Mutating a minibinder against the nitrogen-regulatory protein PtsN

The target is a putative PTS IIA-like nitrogen-regulatory protein, PtsN, from Verrucomicrobiota: MAGRLSQLLDPARISLQVKNVKRTSALHEVAQLLANHPDVLNFEGFYGELLARDRLDSTSLGHGFAVPHARTDHVQKIVLAVGRSEAGIPFDTGENVRLMFMLGTPKARPGDYLQVLSTLCRVLKDGSTREAFLTAPTPEDFMRIVADAETKLLGPA

The starting design is a minibinder of 63 residues: MSRRERRRRRREEREERKWLLKQLMKPVNEIREDAEGGDEEFIRNLEIAEEFLRREFGPDYLQ

Co-folded model of the target and the binder:
């Protein structure tokens, strides 16, 4: 069973001021938040598979939100990073992405992959939660918003 | 709650369910189509995907 989003994140994996404005550079910048993560066994492998998945199909949820992700043996547990861009990052679909939740999941854990994506979709469906993410002033406040949204969705931990 | 409010809520719930299913079917199909681990893992992935859909959307998730 997958852990909660708030248990997968910490402030070191959240950037609220992604600097790069081009798609691939921005993906690389956010992925770097995971480069020293203890559960990332091979960062270059993870990043390569993330880019390969990104080329296959859109991970956009609309409203400027995306979930770039990879199922990969290059991570041993679920890893999650967050990147927010005030300027927006143009993706191939013509949509400017303002917030991305970058996810890596082990191939051996298909149930966890589906559960985490379902939770992200349900959290991000709520417009007031999306707005709170876009205006959060610190990674710690971002974490609190994640935890609050999960509690509303899943009940107390 | 008025009858009109209840009808609006049910419509909104159906639209939300449709949107959510659309977002999750691509990931579900990635799992269903993954044959890299051999036959036993492939069958297990199919079971995991089906259980997920039943849990998330109930038995009529294709409607």
């Amino acid at each position: 069973m997958a852990g909660r989003l708030s248990q997968l994140l910490d402030p070191a994996r959240i950037s609220l001021q992604v600097k790069n404005v081009k798609r691939t550079s921005a993906l690389h910048e956010v992925a770097q938040l995971l480069a020293n993560h203890p559960d990332v066994l091979n960062f270059e492998g993870f990043y390569g598979e993330l880019l390969a998945r990104d080329r296959l199909d859109s991970t956009s949820l609309g409203h400027g939100f995306a979930v770039p992700h990879a199922r990969t043996d290059h991570v041993q547990k679920i890893v999650l990073a967050v990147g927010r861009s005030e300027a927006g990052i143009p993706f191939d679909t013509g949509e400017n992405v303002r917030l991305m939740f970058m996810l890596g999941t082990p191939k051996a854990r298909p149930g966890d992959y589906l559960q985490v994506l379902s939770t992200l979709c349900r959290v991000l469906k709520d417009g007031s939660t999306r707005e709170a993410f876009l205006t959060a002033p610190t990674p710690e406040d971002f974490m609190r918003i994640v935890a609050d949204a999960e509690t509303k969705l899943l009940g107390p931990a | 709650m008025s009858r009109r409010e209840r009808r609006r809520r049910r419509r909104e719930e159906r639209e939300e369910r449709k949107w959510l299913l659309k977002q999750l079917m691509k990931p579900v199909n990635e799992i269903r189509e993954d044959a890299e681990g051999g036959d036993e893992e492939f069958i297990r992935n199919l079971e995991i995907a089906e259980e997920f859909l039943r849990r998330e959307f109930g038995p009529d998730y294709l409607q």

The site centres on a helical stretch of the target, where P110, Y113, L114, L117 and C121 offer a largely nonpolar surface, bordered by Q115, S118, R122 and K125. Nearby lie H69 and R71 on strand, R53 on another helix, and loop residues including D57, S58, L61, K107 and A108. The binder lays its first helix along this surface, with its second helix alongside.

All structures and effects on binding described here are computed, not measured. Each variant is compared with the baseline, the best design up to that point. Mutated positions always belong to the binder.

W19→Y/I31→M gives a large predicted loss. In the baseline, W19 rests on the target's C121 and K125, while I31 sits among its R71, P110, Y113 and L114. The variant has no reliable pose. A smaller ring and a more flexible chain could each loosen the fit, but their effects cannot be separated.

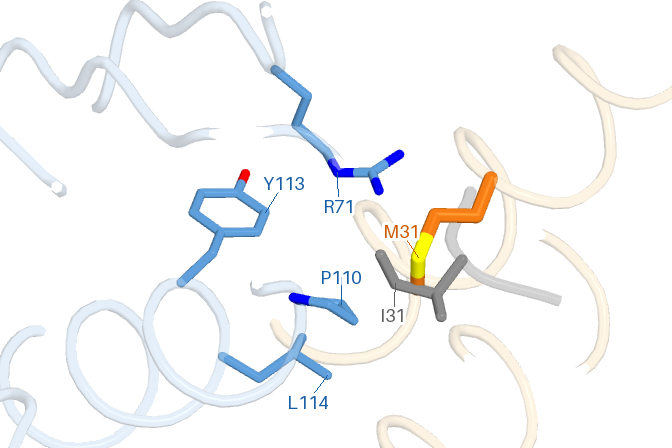
I31→M near the target's R71, P110, Y113 and L114, with the old side chain gray, the new one orange and target residues blue. Here and below, any dashes link polar atoms that lie close in one sampled model; only those that persist from model to model count as bonds in the text.

E30→D/F52→M is predicted to be very harmful, leaving the binder's placement uncertain. E30 forms a salt bridge with the target's R53 and a hydrogen bond to its Y113, and F52 covers its L114 and S118. Aspartate keeps the charge but shortens the reach, while methionine gives up a flat ring; either could matter.

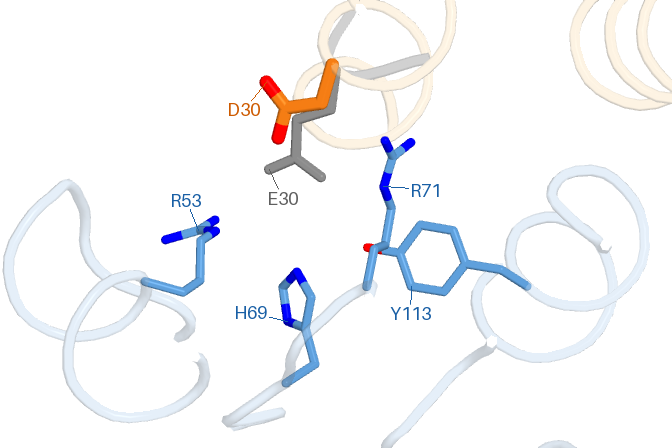
E30→D with the target's R53, H69, R71 and Y113.

With L20→F/L24→F, the predicted loss is large. L20 lies against the target's C121 and R122, and L24 against its L117 and S118. Phenylalanine is also hydrophobic, so the lack of a credible pose may reflect shape: the rings may not fit where the leucines do.

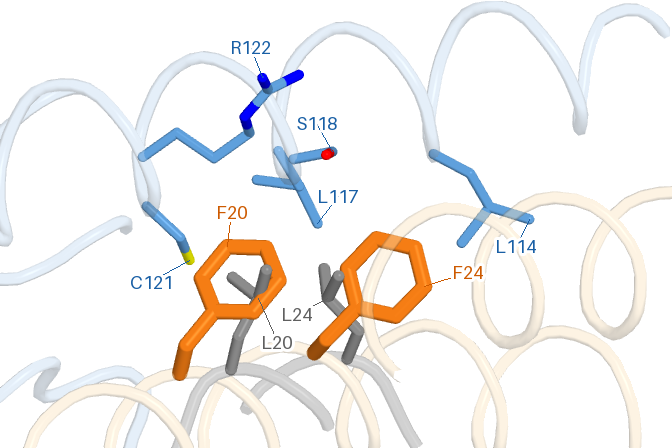
L20→F/L24→F with the target's L114, L117, S118, C121 and R122.

A49→L brings a large predicted loss on its own. A49, on the second helix, only grazes the target's L114, and with leucine there the complex cannot be modelled with confidence. The likely reading is that there is little spare room around this alanine.

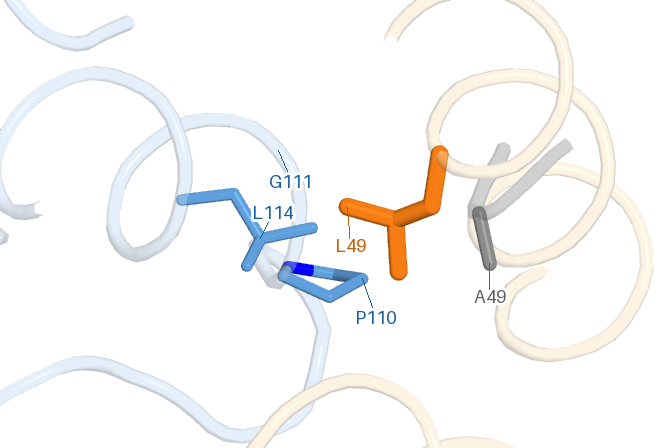
A49→L with the target's P110, G111 and L114.

P27→Y is predicted to be helpful and becomes the baseline. Proline touches the target's Y113 and L117; tyrosine keeps Y113 and reaches H69, R71, P110 and L114. The ring plausibly fills open space, and removing a proline should also steady the first helix. Elsewhere, the binder's N45 gains a hydrogen bond to the backbone of the target's K107, while its K26 loses a salt bridge to D57 and its E30 the bond to Y113.

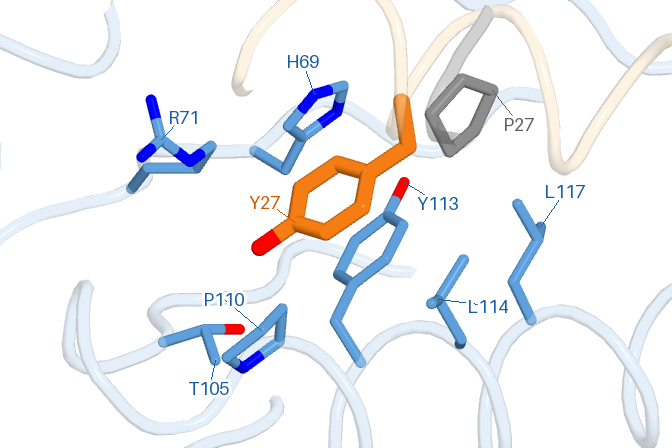
P27→Y with the target's H69, R71, T105, P110, Y113, L114 and L117.

L20→K/Y27→E is predicted to be very harmful, and no dependable pose emerges. L20 packs against the target's S118, C121 and R122, so lysine would bring like charge toward that arginine. Glutamate at 27 might seem to suit the target's R71, but it gives up the ring's broad packing. Both are plausible costs.

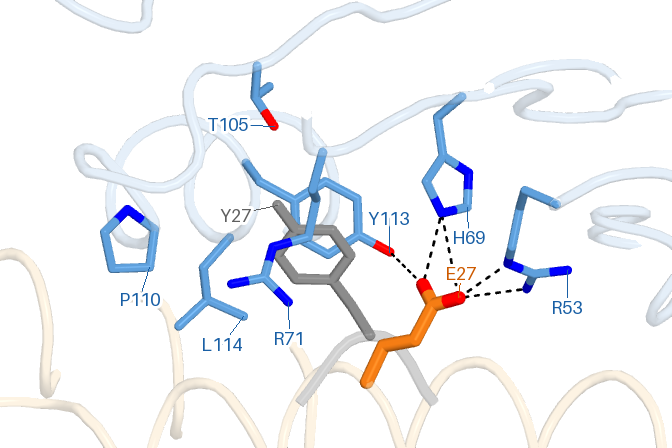
Y27→E with the target's R53, H69, R71, T105, P110, Y113 and L114.

Q23→V gives a predicted loss. Glutamine touches the target's C121, and valine adds L61 and L117, which looks like a good hydrophobic match. However, the binder's K26 moves near the like-charged target R53, even as it bonds to the backbone of S58, and the binder's A49 slips off P110. These shifts may outweigh the added packing.

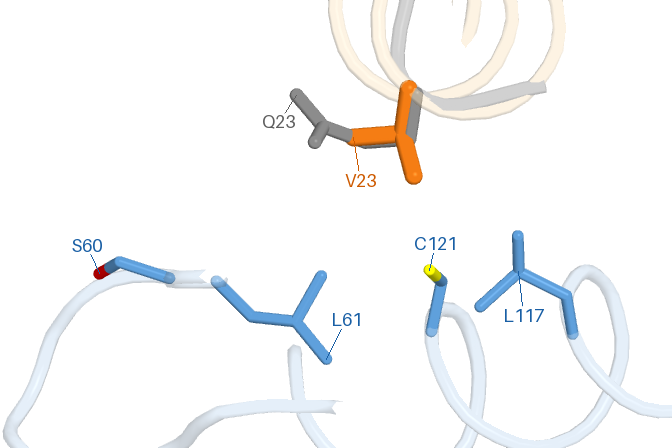
Q23→V with the target's S60, L61, L117 and C121.

E16→F/Q23→V yields a predicted gain, and both mutations enter the baseline. E16 touches only the target's K125, whereas F16 spreads over C121, R122 and K125; V23 meets L61 and L117. Since valine alone is predicted to be harmful, the credit goes to F16, at least in this pairing. Its ring probably benefits from lying against the long arginine and lysine side chains, even though the binder's R17 now sits near the like-charged R122.

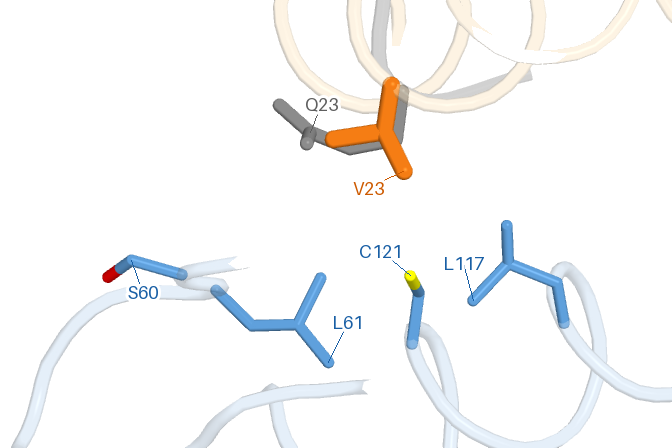
Q23→V, made together with E16→F, near the target's S60, L61, L117 and C121.

For A49→I, the prediction is a large loss. Alanine lightly touches the target's P110 and L114, and isoleucine merely brushes L114. Farther away, the binder's V23 loses L61 and L117 and its F16 loses C121. As with leucine, extra bulk here seems to disturb how the binder sits.

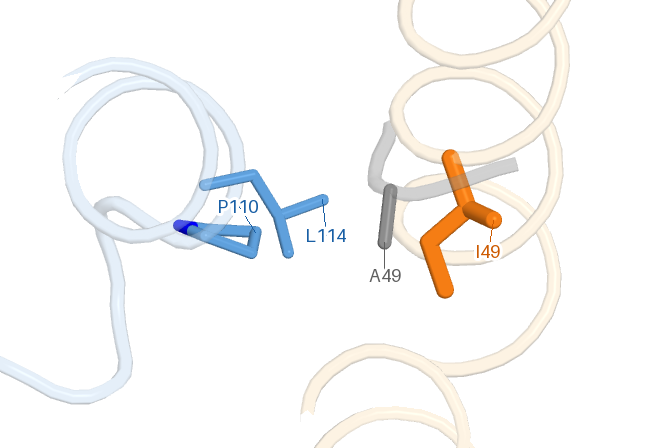
A49→I with the target's P110 and L114.

L24→R is predicted to be very harmful. Leucine nestles against the target's L114, L117 and S118; arginine keeps L114 and hydrogen-bonds to S118 but loses L117. Placing a charge in this nonpolar patch probably costs more than the bond returns, and new salt bridges from the binder's E13 to the target's R122 and K125 do not rescue it.

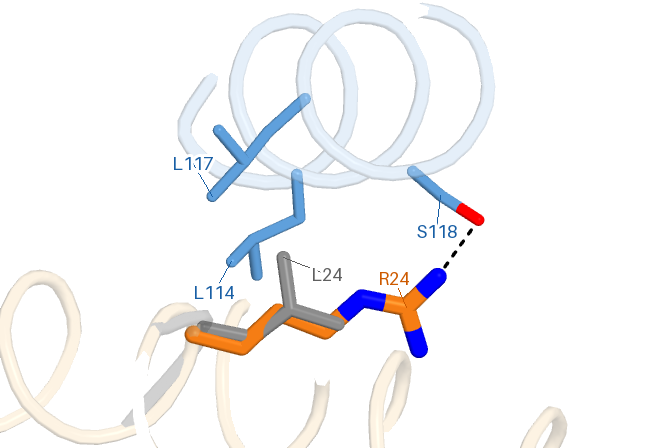
L24→R with the target's L114, L117 and S118.

D34→E/N45→I is predicted to be harmless but no better, so the baseline stands. E34 keeps the salt bridge to the target's R71. I45 trades asparagine's hydrogen bond to the K107 backbone for packing on the target's A108 and P110, perhaps a roughly even exchange.

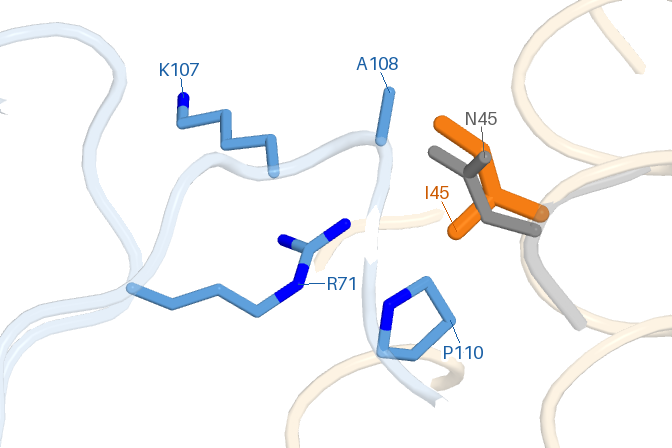
N45→I with the target's R71, K107, A108 and P110.

E41→D/A49→S leaves predicted binding about the same and is not kept. E41 only skims the target's A108, and D41 makes no lasting contact. S49 brushes the target's P110 and L114 just as alanine does, which fits the idea that this position needs to stay small.

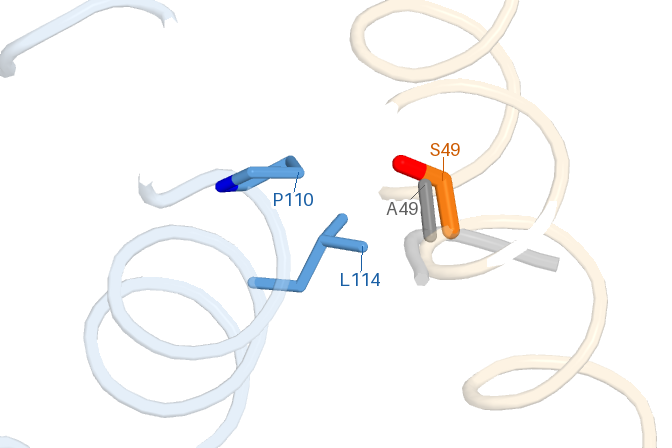
A49→S with the target's P110 and L114.

L24→Y/I31→Q produces a large predicted loss, with no trustworthy pose. Tyrosine asks the patch formed by the target's L114, L117 and S118 to accept a bulky ring with a hydroxyl. Glutamine puts a polar group where I31 packs on the target's R71 and P110. Either could be responsible.

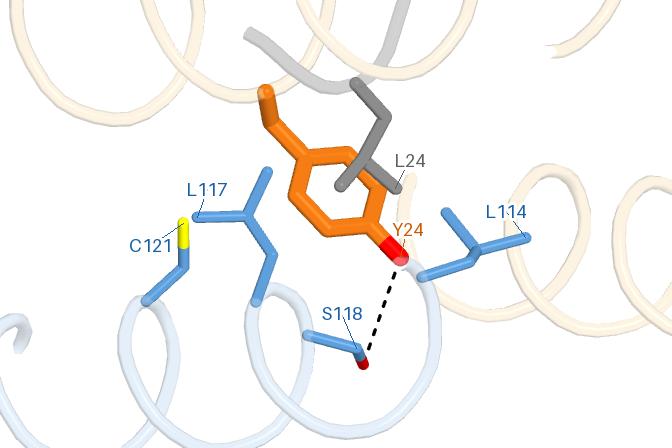
L24→Y with the target's L114, L117, S118 and C121.

From L24→S/F52→L comes a large predicted loss, and the binder's position is unresolved. Both original residues press on the target's L114, with L24 also on L117 and S118, and F52 on Q115. Shrinking them together probably leaves this central leucine poorly covered.

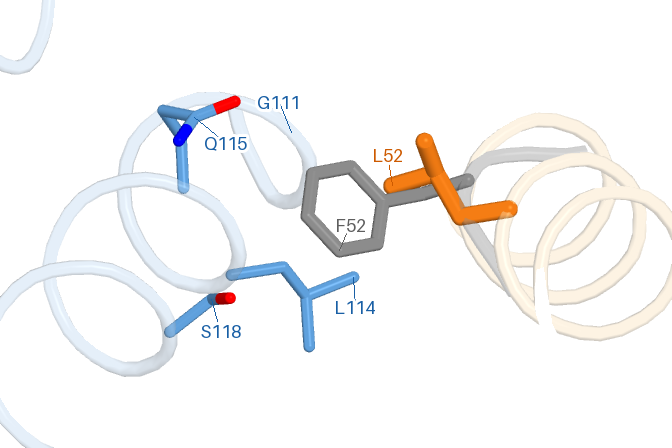
F52→L with the target's G111, L114, Q115 and S118, the variant laid onto the earlier design's pose.

F16→Q/N45→F is predicted to be very harmful and gives no convincing complex. Glutamine removes the ring that lies on the target's C121, R122 and K125. Phenylalanine at 45 cannot make asparagine's hydrogen bond to the target's K107, but neither can the tolerated isoleucine, so any cost there more likely comes from its size or shape.

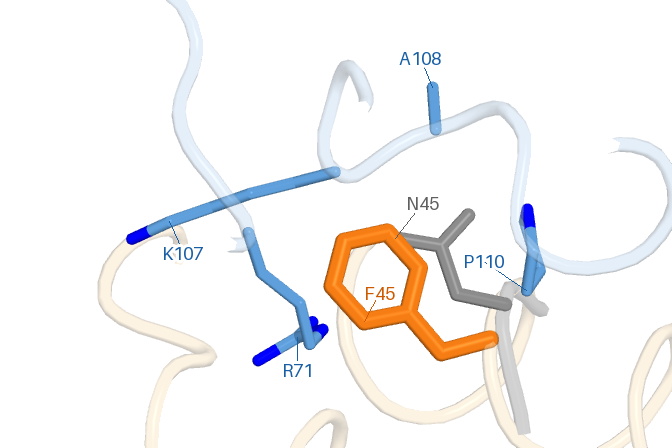
N45→F with the target's R71, K107, A108 and P110, the variant laid onto the earlier design's pose.

The pair E30→W/N45→W gives a large predicted loss and no settled pose. In this baseline, E30 pairs with the target's R53 and hydrogen-bonds to its H69, while N45 bonds to the K107 backbone. The tryptophans remove the complementary charge and may also crowd these polar contacts.

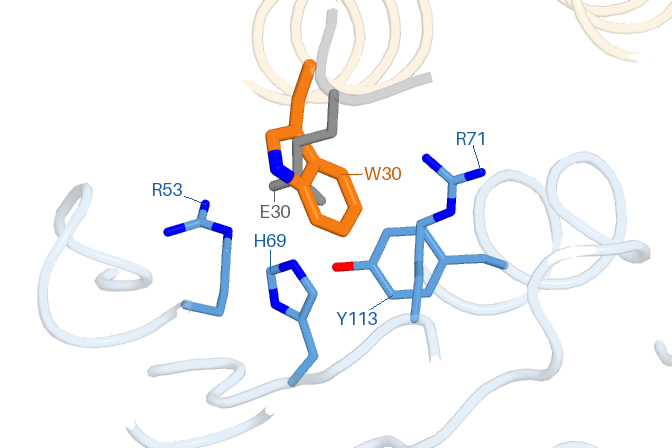
E30→W with the target's R53, H69, R71 and Y113.

V28→L/F52→M is predicted to be very harmful, conservative though it looks. Both positions still touch the target's L114, and M52 keeps Q115. The binder's Y27 does shift off the target's R71 and P110 toward L117, but the contacts do not clearly explain so large an effect.

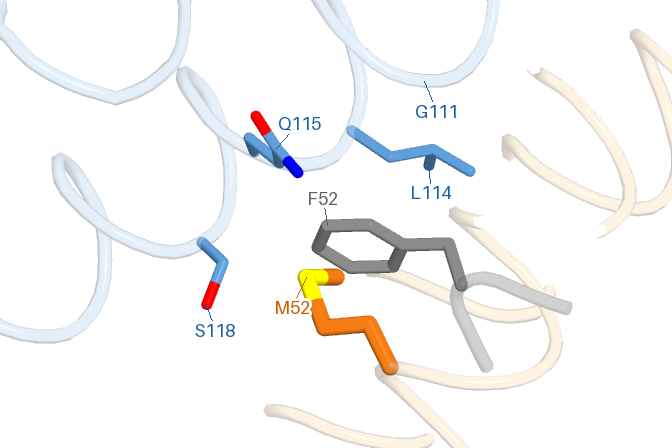
F52→M with the target's G111, L114, Q115 and S118.

E56→T makes little predicted difference, and the baseline keeps glutamate. E56 forms a salt bridge with the target's R122, which threonine scarcely reaches. That bridge appears dispensable, although a new one between the binder's E13 and the target's K125 may compensate.

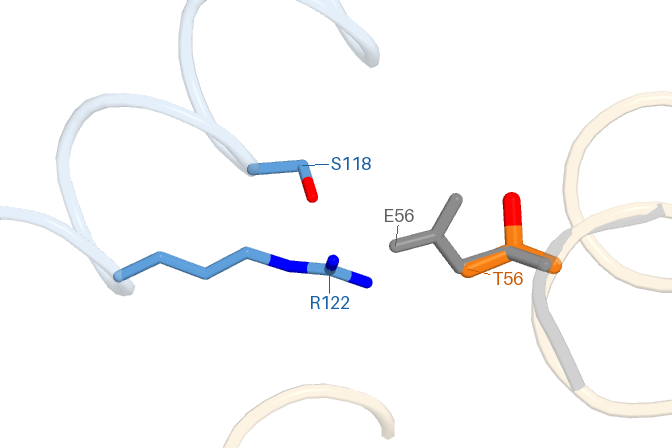
E56→T with the target's S118 and R122.

R14→E/N45→Q gives a predicted gain, and both mutations are carried forward. Position 14 has no steady target contact before or after. Q45 keeps the hydrogen bond to the backbone of the target's K107, adds one to R71, and packs on K107, A108 and P110. Its longer reach is the more visible explanation, but E14 also makes the binder less positive toward a site rich in basic residues, and neither mutation is tested alone.

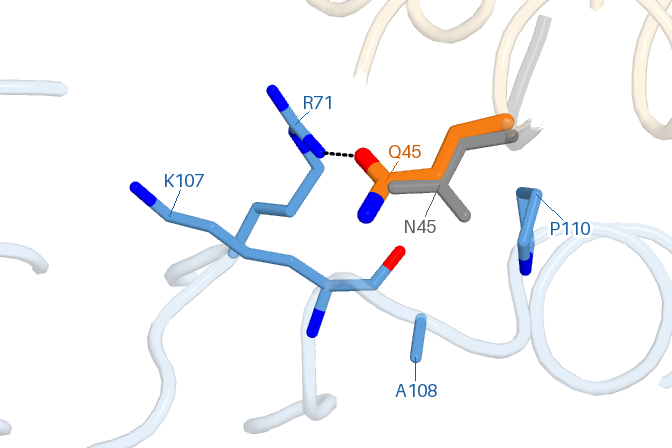
N45→Q with the target's R71, K107, A108 and P110.

That variant is the best design overall, combining R14→E/E16→F/Q23→V/P27→Y/N45→Q. It has a confidently modelled interface and a large predicted gain over the start.

Its sequence is: MSRRERRRRRREEEEFRKWLLKVLMKYVNEIREDAEGGDEEFIRQLEIAEEFLRREFGPDYLQ

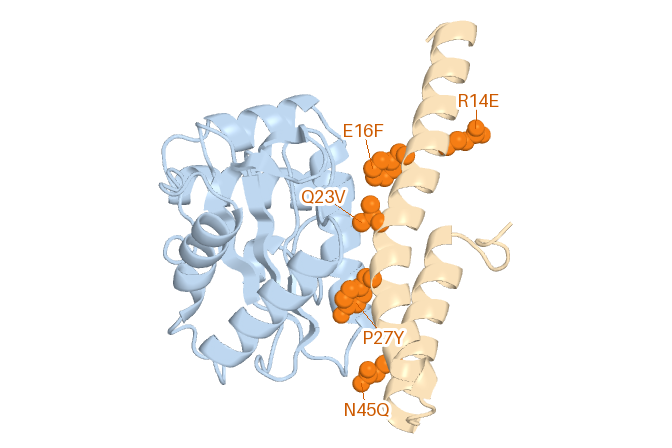
The whole final complex, with the target pale blue, the binder pale orange and side chains that differ from the start shown as orange spheres.

Against this target, the predictions favor a closely fitted hydrophobic centre with an aromatic residue on either side: tyrosine at binder position 27, against the target's H69, R71, Y113 and L114, and phenylalanine at 16, against its C121, R122 and K125. They favor leucine at 24 and a small residue at 49. The binder's W19, L20, V28, I31 and F52 also seem worth keeping, though each is changed only in pairs, and V23 has support only alongside F16.

Around that centre, the predictions favor polar side chains that reach the target's basic rim: glutamate at 30 for R53, an acid at 34 for R71, and probably glutamine at 45 for R71 and the K107 backbone. Positions 41 and 56 look more forgiving. The things to avoid are arginine at 24, bulky residues at 49 and, on the weaker evidence of paired mutations, rings at 24 or 45 and loss of the ring at 16, 27 or 52.